Ranking minibinder variants against a bacterial oxidoreductase

The target is an oxidoreductase from Alphaproteobacteria, probably involved in sulfite reduction.

Target sequence: MTIVTPAGFRPDDNRSYAPHDDLPAGTDLAVDLPNDADPVVLAQRLGDIALIRIPFPTYGDGRGFSIARELREMGFAGTLRASGYVISDQFRHALQSGFDEVEIDEALAVRQPEDLWRFEDWKSYRAKLAQDAA

Starting binder sequence: SRRFEELRERYERLIARIEDPALKAKFRRYAEFFVDIYNEIVNAGVSPEDMELRLFAYFSDQDAFLDRTDRRRRALQ

Co-folded model of the target and the binder:
Amino acid sequence: MTIVTPAGFRPDDNRSYAPHDDLPAGTDLAVDLPNDADPVVLAQRLGDIALIRIPFPTYGDGRGFSIARELREMGFAGTLRASGYVISDQFRHALQSGFDEVEIDEALAVRQPEDLWRFEDWKSYRAKLAQDAA
Amino acid sequence: SRRFEELRERYERLIARIEDPALKAKFRRYAEFFVDIYNEIVNAGVSPEDMELRLFAYFSDQDAFLDRTDRRRRALQ
Repeated sequence: MTIVTPAGFRPDDNRSYAPHDDLPAGTDLAVDLPNDADPVVLAQRLGDIALIRIPFPTYGDGRGFSIARELREMGFAGTLRASGYVISDQFRHALQSGFDEVEIDEALAVRQPEDLWRFEDWKSYRAKLAQDAA
Repeated sequence: SRRFEELRERYERLIARIEDPALKAKFRRYAEFFVDIYNEIVNAGVSPEDMELRLFAYFSDQDAFLDRTDRRRRALQ
């Protein structure tokens, strides 16, 4: 697995993930939260959790985006990781929803190399959209 | 296009399920925002397939968000 961040690609950190409905005691937890689960179930343990991973099982399944936003509204301050089929042009939306990083497999990392995940300069992106108006 | 009208109709059906007037008004504003973005991207020449993937991801997210909100409300009753 490859971790996509705003600074570029990073190797997988090999965290061990607890299921969202069976959290162990302690702190510094990494949790798998399904994209059909209610994030409120984590509300009483947010302070114990360092990392929440939310799956994106297909390109047309965006259910994880509002979950990330709700977790931030609930005060989660740790790392939010999207995992699976996220297209590189969705990276800005993922960050705006509250994600810090995206986990992709090796095949996806080859198809969408590191430079495709960079934001277009806001000016350059805006200039592109406005060119037909000039 | 026919695809755009289908997605708009789906979103209107989701809004119709909302009983809270303030939440309903919030989602109507989001629908107008998406229409504006859709038109800008089409005018910029982005492929229809890429547009559809983004819209499908958005609508699946909004549908699930409303469903979670409904389930929470029912659980409090």

The structures and binding effects described here may be plausible, but all are computed and none is measured.

The first candidate mutates Leu53 to Asp, Arg68 to Glu and Arg72 to Pro, all in the binder's third helix. Predicted affinity decreases. In the starting design, both arginines form salt bridges with target Glu70, and Arg72 also pairs with target Asp38. The variant has no reliable pose, but it probably suffers from bringing negative charge to an acidic patch and putting proline in a helix. The starting design remains the parent sequence, on which new mutations are made.

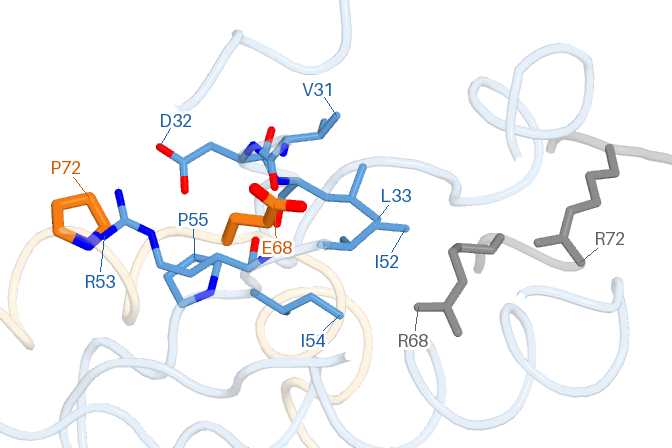
Arg68 to Glu and Arg72 to Pro overlaid on the parent's pose, with old side chains gray, new ones orange and target residues, including Asp32 and Arg53, blue. In every panel, a dashed line is a polar contact in that particular model; the text follows the consensus of the predictions, so the two can differ.

Next, Ala57 to His, Ser60 to His and Arg72 to Tyr are together predicted to impair binding. In the parent, binder Ala57 rests on target Gly60, and binder Ser60 hydrogen-bonds to the backbone of target Gly60 and Gly62. The variant's placement is uncertain, but histidines may be too bulky for so close an approach, and tyrosine lacks the arginine's charge.

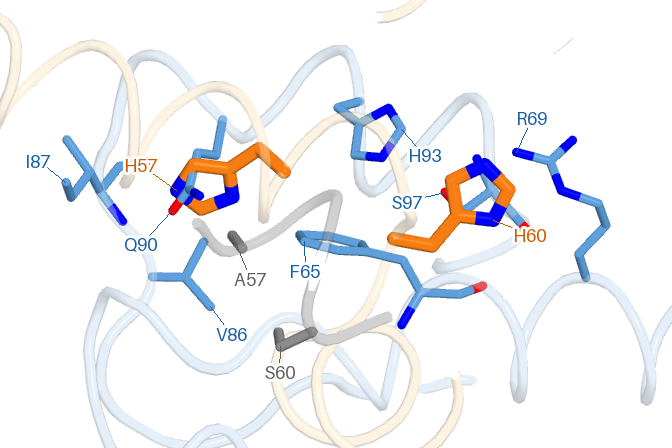
Ser60 to His and Ala57 to His overlaid on the parent's pose, with target Phe65, Gln90 and His93.

With Asp50 to Ile, Tyr58 to Leu and Phe65 to Tyr in the third helix, computed binding goes up. Ile50 packs against target Asp89, where the aspartate made no lasting contact and may have been repelled. Position 58 stays off the target, and Tyr65 lies against target Ser66 and Glu70 as phenylalanine did. Meanwhile, binder Arg54 loses its salt bridge to target Asp89, and binder Arg72 leaves target Val40. No single mutation can be credited, and all three enter the parent sequence.

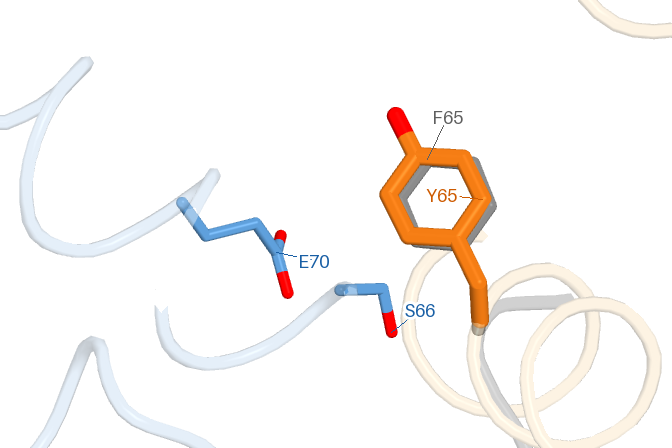
Phe65 to Tyr, with target Ser66 and Glu70.

Combining Arg54 to Lys, Ser60 to His and Asp61 to Tyr gives a large predicted loss. Binder Arg54 only grazes the target, but binder Asp61 nestles against target Gly62, Arg63, Phe65 and Ser66, hydrogen-bonding to both the backbone and side chain of that serine. No dependable pose emerges, possibly because rings at positions 60 and 61 cannot fit this snug polar site.

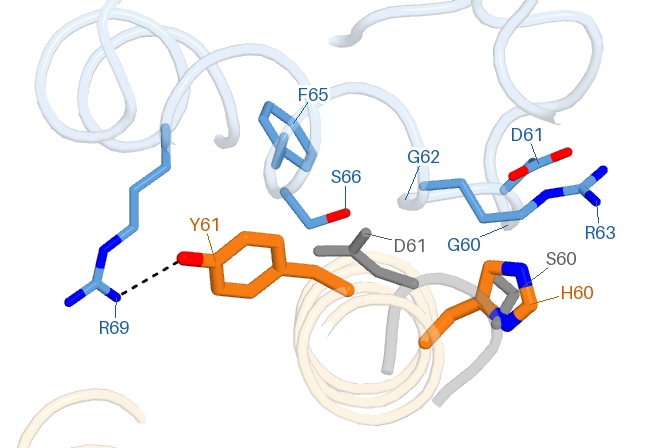
Asp61 to Tyr and Ser60 to His, with target Gly60, Gly62, Arg63 and Ser66.

When binder Arg68 alone is mutated to Lys, predicted affinity decreases sharply. The arginine touches target Asp38, hydrogen-bonds to target Ser66 and pairs with target Glu70. Lysine keeps the charge, yet the variant cannot be placed with confidence, which suggests that the reach and hydrogen-bonding geometry of the guanidinium group matter too.

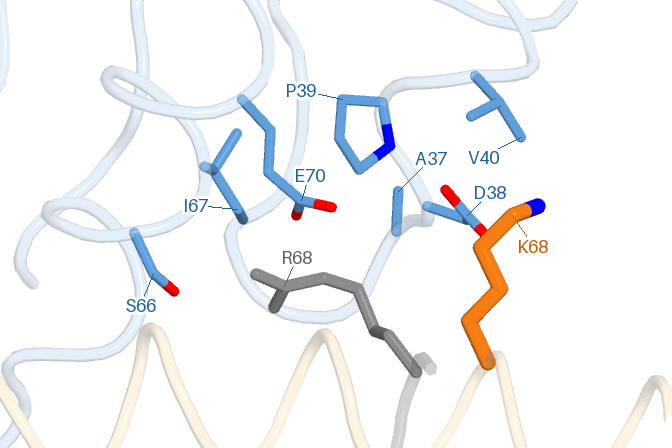
Arg68 to Lys overlaid on the parent's pose, with target Asp38, Ser66 and Glu70.

For Asp61 to Asn in the binder, the predicted effect is strongly negative, and the binding mode becomes uncertain. Asparagine is nearly the same size but neutral. A carboxylate probably suits this spot because the start of the target helix around Ser66 offers backbone NH groups, which favor a negatively charged acceptor.

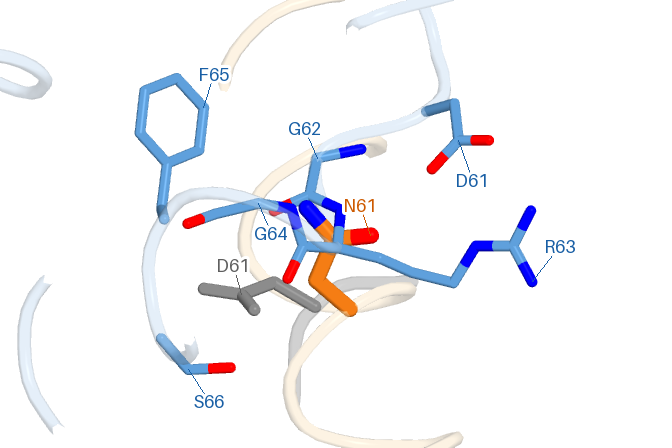
Asp61 to Asn overlaid on the parent's pose, with target Gly62, Arg63 and Ser66.

The next candidate carries Leu53 to Met, Asp61 to Ser and Tyr65 to Arg. Computed binding goes down steeply. In the parent, binder Leu53 leans on target Tyr59 and binder Tyr65 covers target Ser66 and Glu70. The new contacts cannot be read reliably. Losing the carboxylate at position 61 could be enough, though the other mutations may contribute.

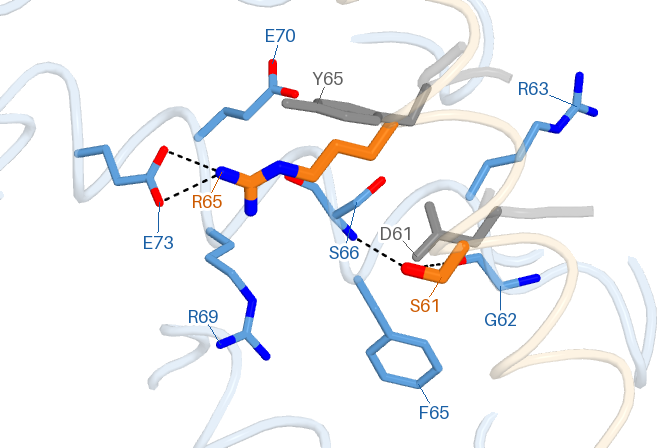
Asp61 to Ser and Tyr65 to Arg, with target Gly62, Ser66, Arg69 and Glu70.

Val46 to Thr, in the loop between the binder's second and third helices, brings a large predicted gain. Either residue only brushes target Asp89, so local contacts do not explain it. Farther away, binder Tyr30 now packs against target Arg69 and hydrogen-bonds to the backbone of target Arg69 and Glu70. The more polar loop residue may help the second helix settle onto the target. Thr46 joins the parent sequence.

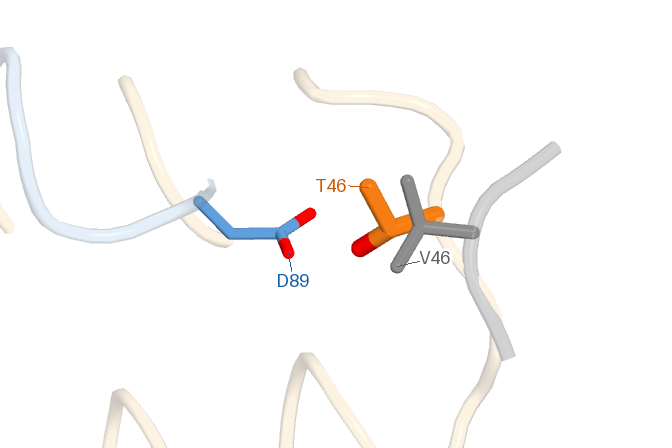
Val46 to Thr, with target Asp89.

Mutating binder Asp61 to Tyr by itself is predicted to impair binding severely. The modelled complex is unreliable, but a large neutral ring seems unlikely to reproduce the aspartate's close hydrogen bonds with target Ser66.

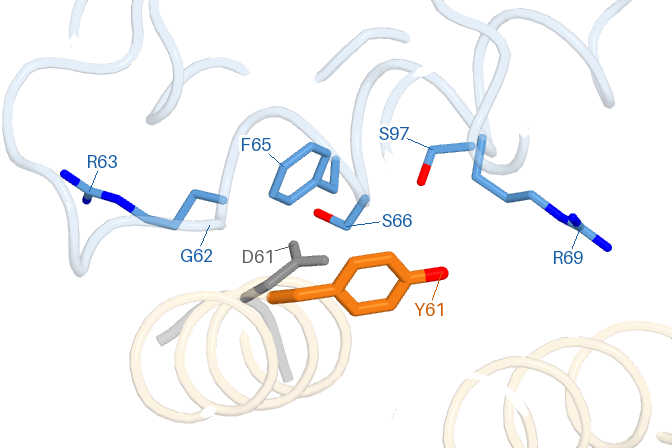
Asp61 to Tyr, with target Gly62, Arg63, Phe65 and Ser66.

With Phe56 to Gln in the third helix, predicted affinity increases. Phenylalanine hardly reaches target Gly60, whereas glutamine packs against it, perhaps because a polar side chain better suits the exposed backbone of this loop. Binder Phe33 also gains contact with target His93, while binder Tyr30 gives up its hydrogen bonds to the target backbone. Gln56 is carried forward.

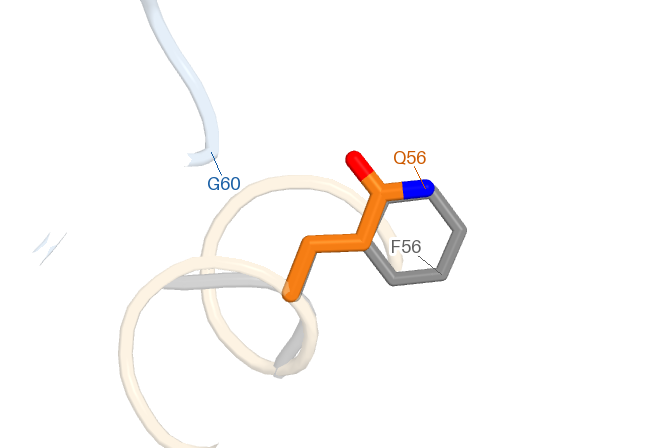
Phe56 to Gln, with target Gly60.

Changing binder Asp61 to Arg produces a large predicted loss and leaves no trustworthy pose. The side chain facing target Gly62 and Ser66 becomes long and positive. As with asparagine and tyrosine, the likely problem is the missing short carboxylate.

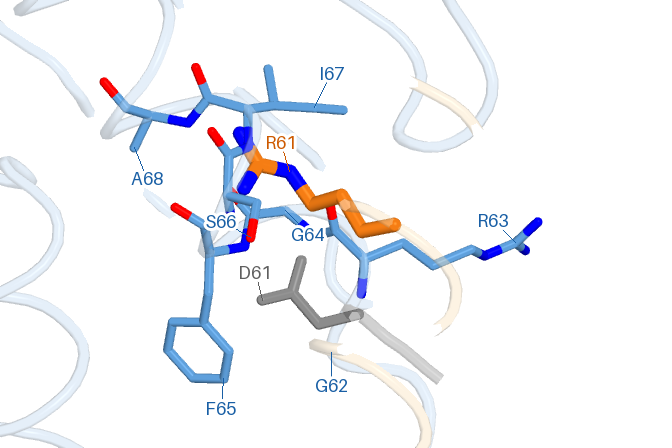
Asp61 to Arg overlaid on the parent's pose, with target Gly62, Arg63 and Ser66.

Leu53 to Gln, Arg68 to Asn and Arg72 to His come together, and computed binding falls a long way. In the parent, Leu53 packs against target Tyr59 and Ile87, while the arginines engage target Asp38 and Glu70. The variant's pose is unresolved, but it plausibly gives up both hydrophobic packing and charge pairing.

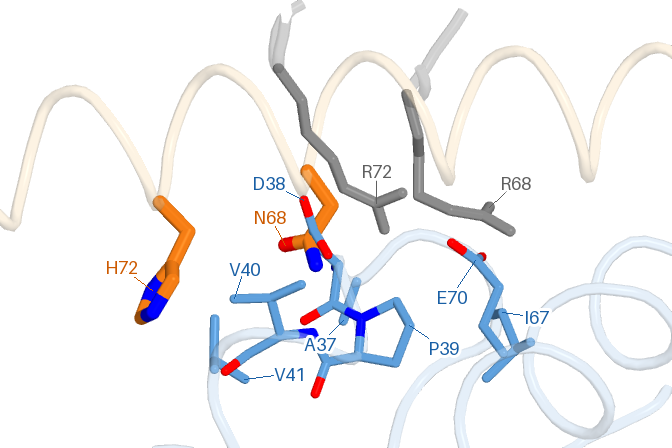
Arg68 to Asn and Arg72 to His overlaid on the parent's pose, with target Asp38, Pro39 and Glu70.

Tyr30 to Leu, in the second helix, leaves predicted affinity about the same. Leucine still touches target Arg69 but loses the tyrosine's packing and hydrogen bond with target Glu73, and binder Phe33 loses contact with target Arg69 and His93. A new salt bridge from binder Lys26 to target Glu73 may compensate. The parent sequence keeps Tyr30.

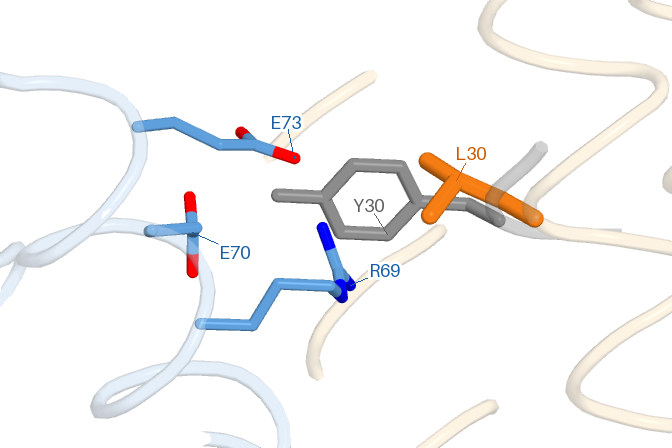
Tyr30 to Leu, with target Arg69, Glu70 and Glu73.

For Arg29 to His, Glu40 to Leu and Ala64 to Glu, the predicted effect is strongly negative. The second helix loses the salt bridges from Arg29 to target Glu73 and from Glu40 to target Arg92, while Glu64 touches target Arg63 as alanine did. Binder Tyr30 and Phe33 also lose packing, which new contacts from binder Asp36 and Leu58 to target His93 apparently cannot offset. The lost charge pairs are a likely cause, though neither is tested alone.

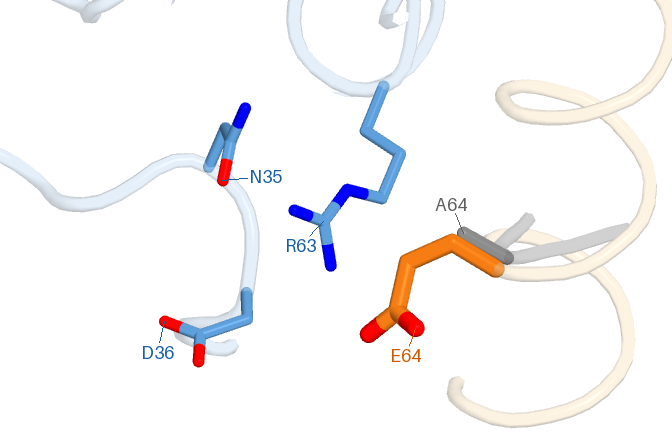
Ala64 to Glu, with target Asn35, Asp36 and Arg63.

Mutating binder Tyr30 to Pro makes predicted affinity decrease greatly. The position no longer holds onto target Arg69 or Glu73. Since leucine is tolerated, the ring itself seems dispensable. Proline probably fails because it is too short to reach target Arg69 and distorts the helix.

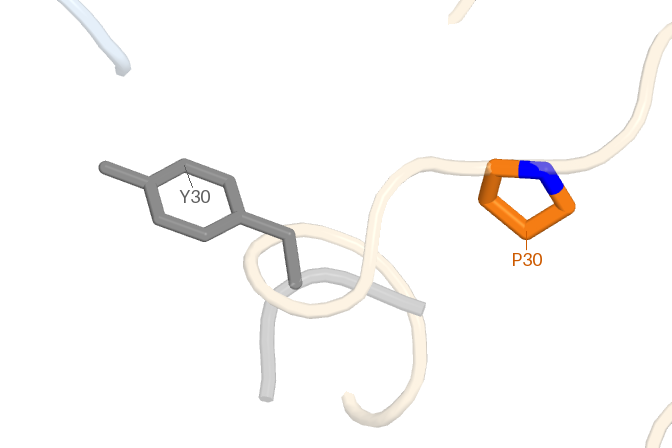
Tyr30 to Pro, with the parent overlaid on the new pose and no target residue close enough to draw.

Together, Lys26 to Arg, Ile37 to Phe and Ile50 to Leu are predicted to impair binding substantially. Arg26 gains a salt bridge with target Glu73, Phe37 reaches target Gln96 as well as His93, and position 50 shifts from target Asp89 to Ile87. However, binder Phe33 loses target His93 and Gln96, and binder Leu53 loses target Ile87. The new side chains may be displacing neighbors that fit those surfaces better.

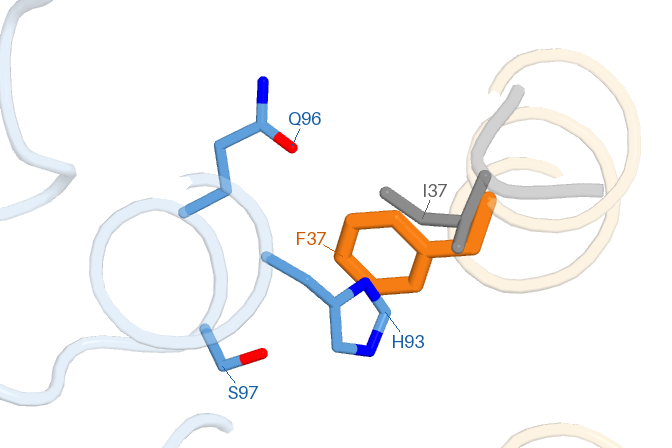
Ile37 to Phe, with target His93, Gln96 and Ser97.

With Gln56 to Glu, computed binding is essentially unchanged. Both binder side chains rest on target Gly60, suggesting that a negative charge matters little here. The parent sequence stays as it is.

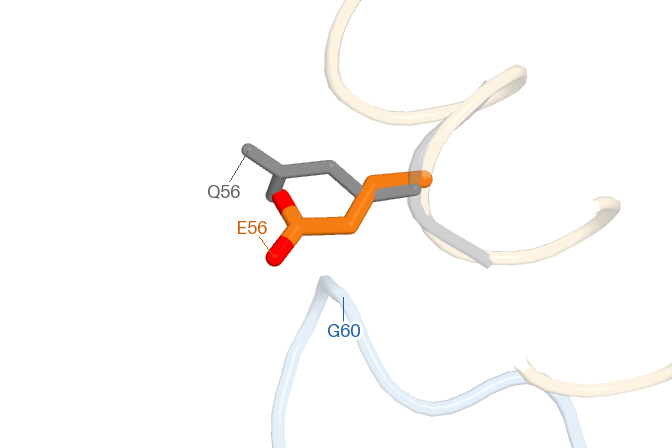
Gln56 to Glu, with target Gly60.

For Gln56 to Thr, the predicted effect is neutral. Threonine keeps the contact with target Gly60, and binder Gln62 gains a hydrogen bond to target Ser66 without evident benefit. The mutation is not kept.

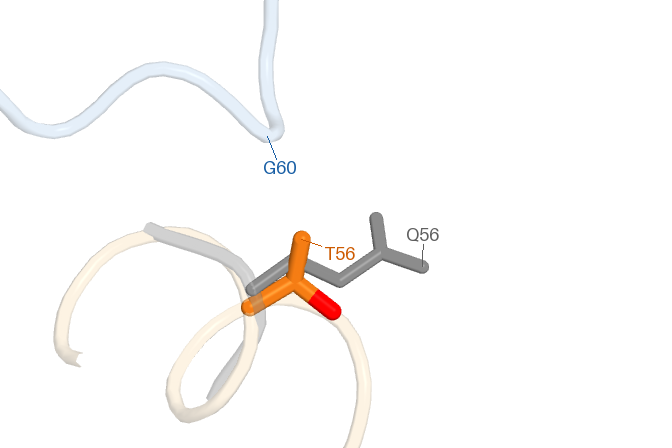
Gln56 to Thr, with target Gly60.

The best design overall carries Val46 to Thr, Asp50 to Ile, Phe56 to Gln, Tyr58 to Leu and Phe65 to Tyr. Its modelled interface is confident, and its predicted binding is far better than that of the start.

Final binder sequence: SRRFEELRERYERLIARIEDPALKAKFRRYAEFFVDIYNEIVNAGTSPEIMELRLQALFSDQDAYLDRTDRRRRALQ

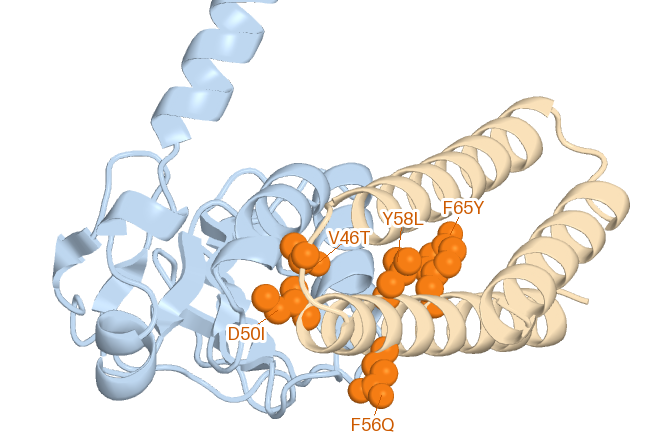
The whole final complex, with the target pale blue, the binder pale orange and side chains that differ from the start as orange spheres.

Against this target, the predictions favor a third helix anchored by Asp61, whose short carboxylate meets target Ser66, and by Arg68, which pairs with target Glu70. Even asparagine and lysine, their respective close relatives, are poor substitutes. Combined mutations suggest, less directly, keeping Arg72 beside target Asp38 and Glu70, a small hydrogen-bonding residue at position 60, and hydrophobic Ile50 and Leu53. Threonine is favored over valine at loop position 46, and polar glutamine, glutamate and threonine serve about equally at 56.

On the second helix, the predictions favor tyrosine or leucine at position 30 against target Arg69. More tentatively, they favor Phe33 and Ile37 against target His93, with Arg29 and Glu40 opposite target Glu73 and Arg92. They argue against prolines in the contacting helices, bulky residues where the binder meets the target's backbone, the removal of matched charges, and new contacts made at the expense of existing packing.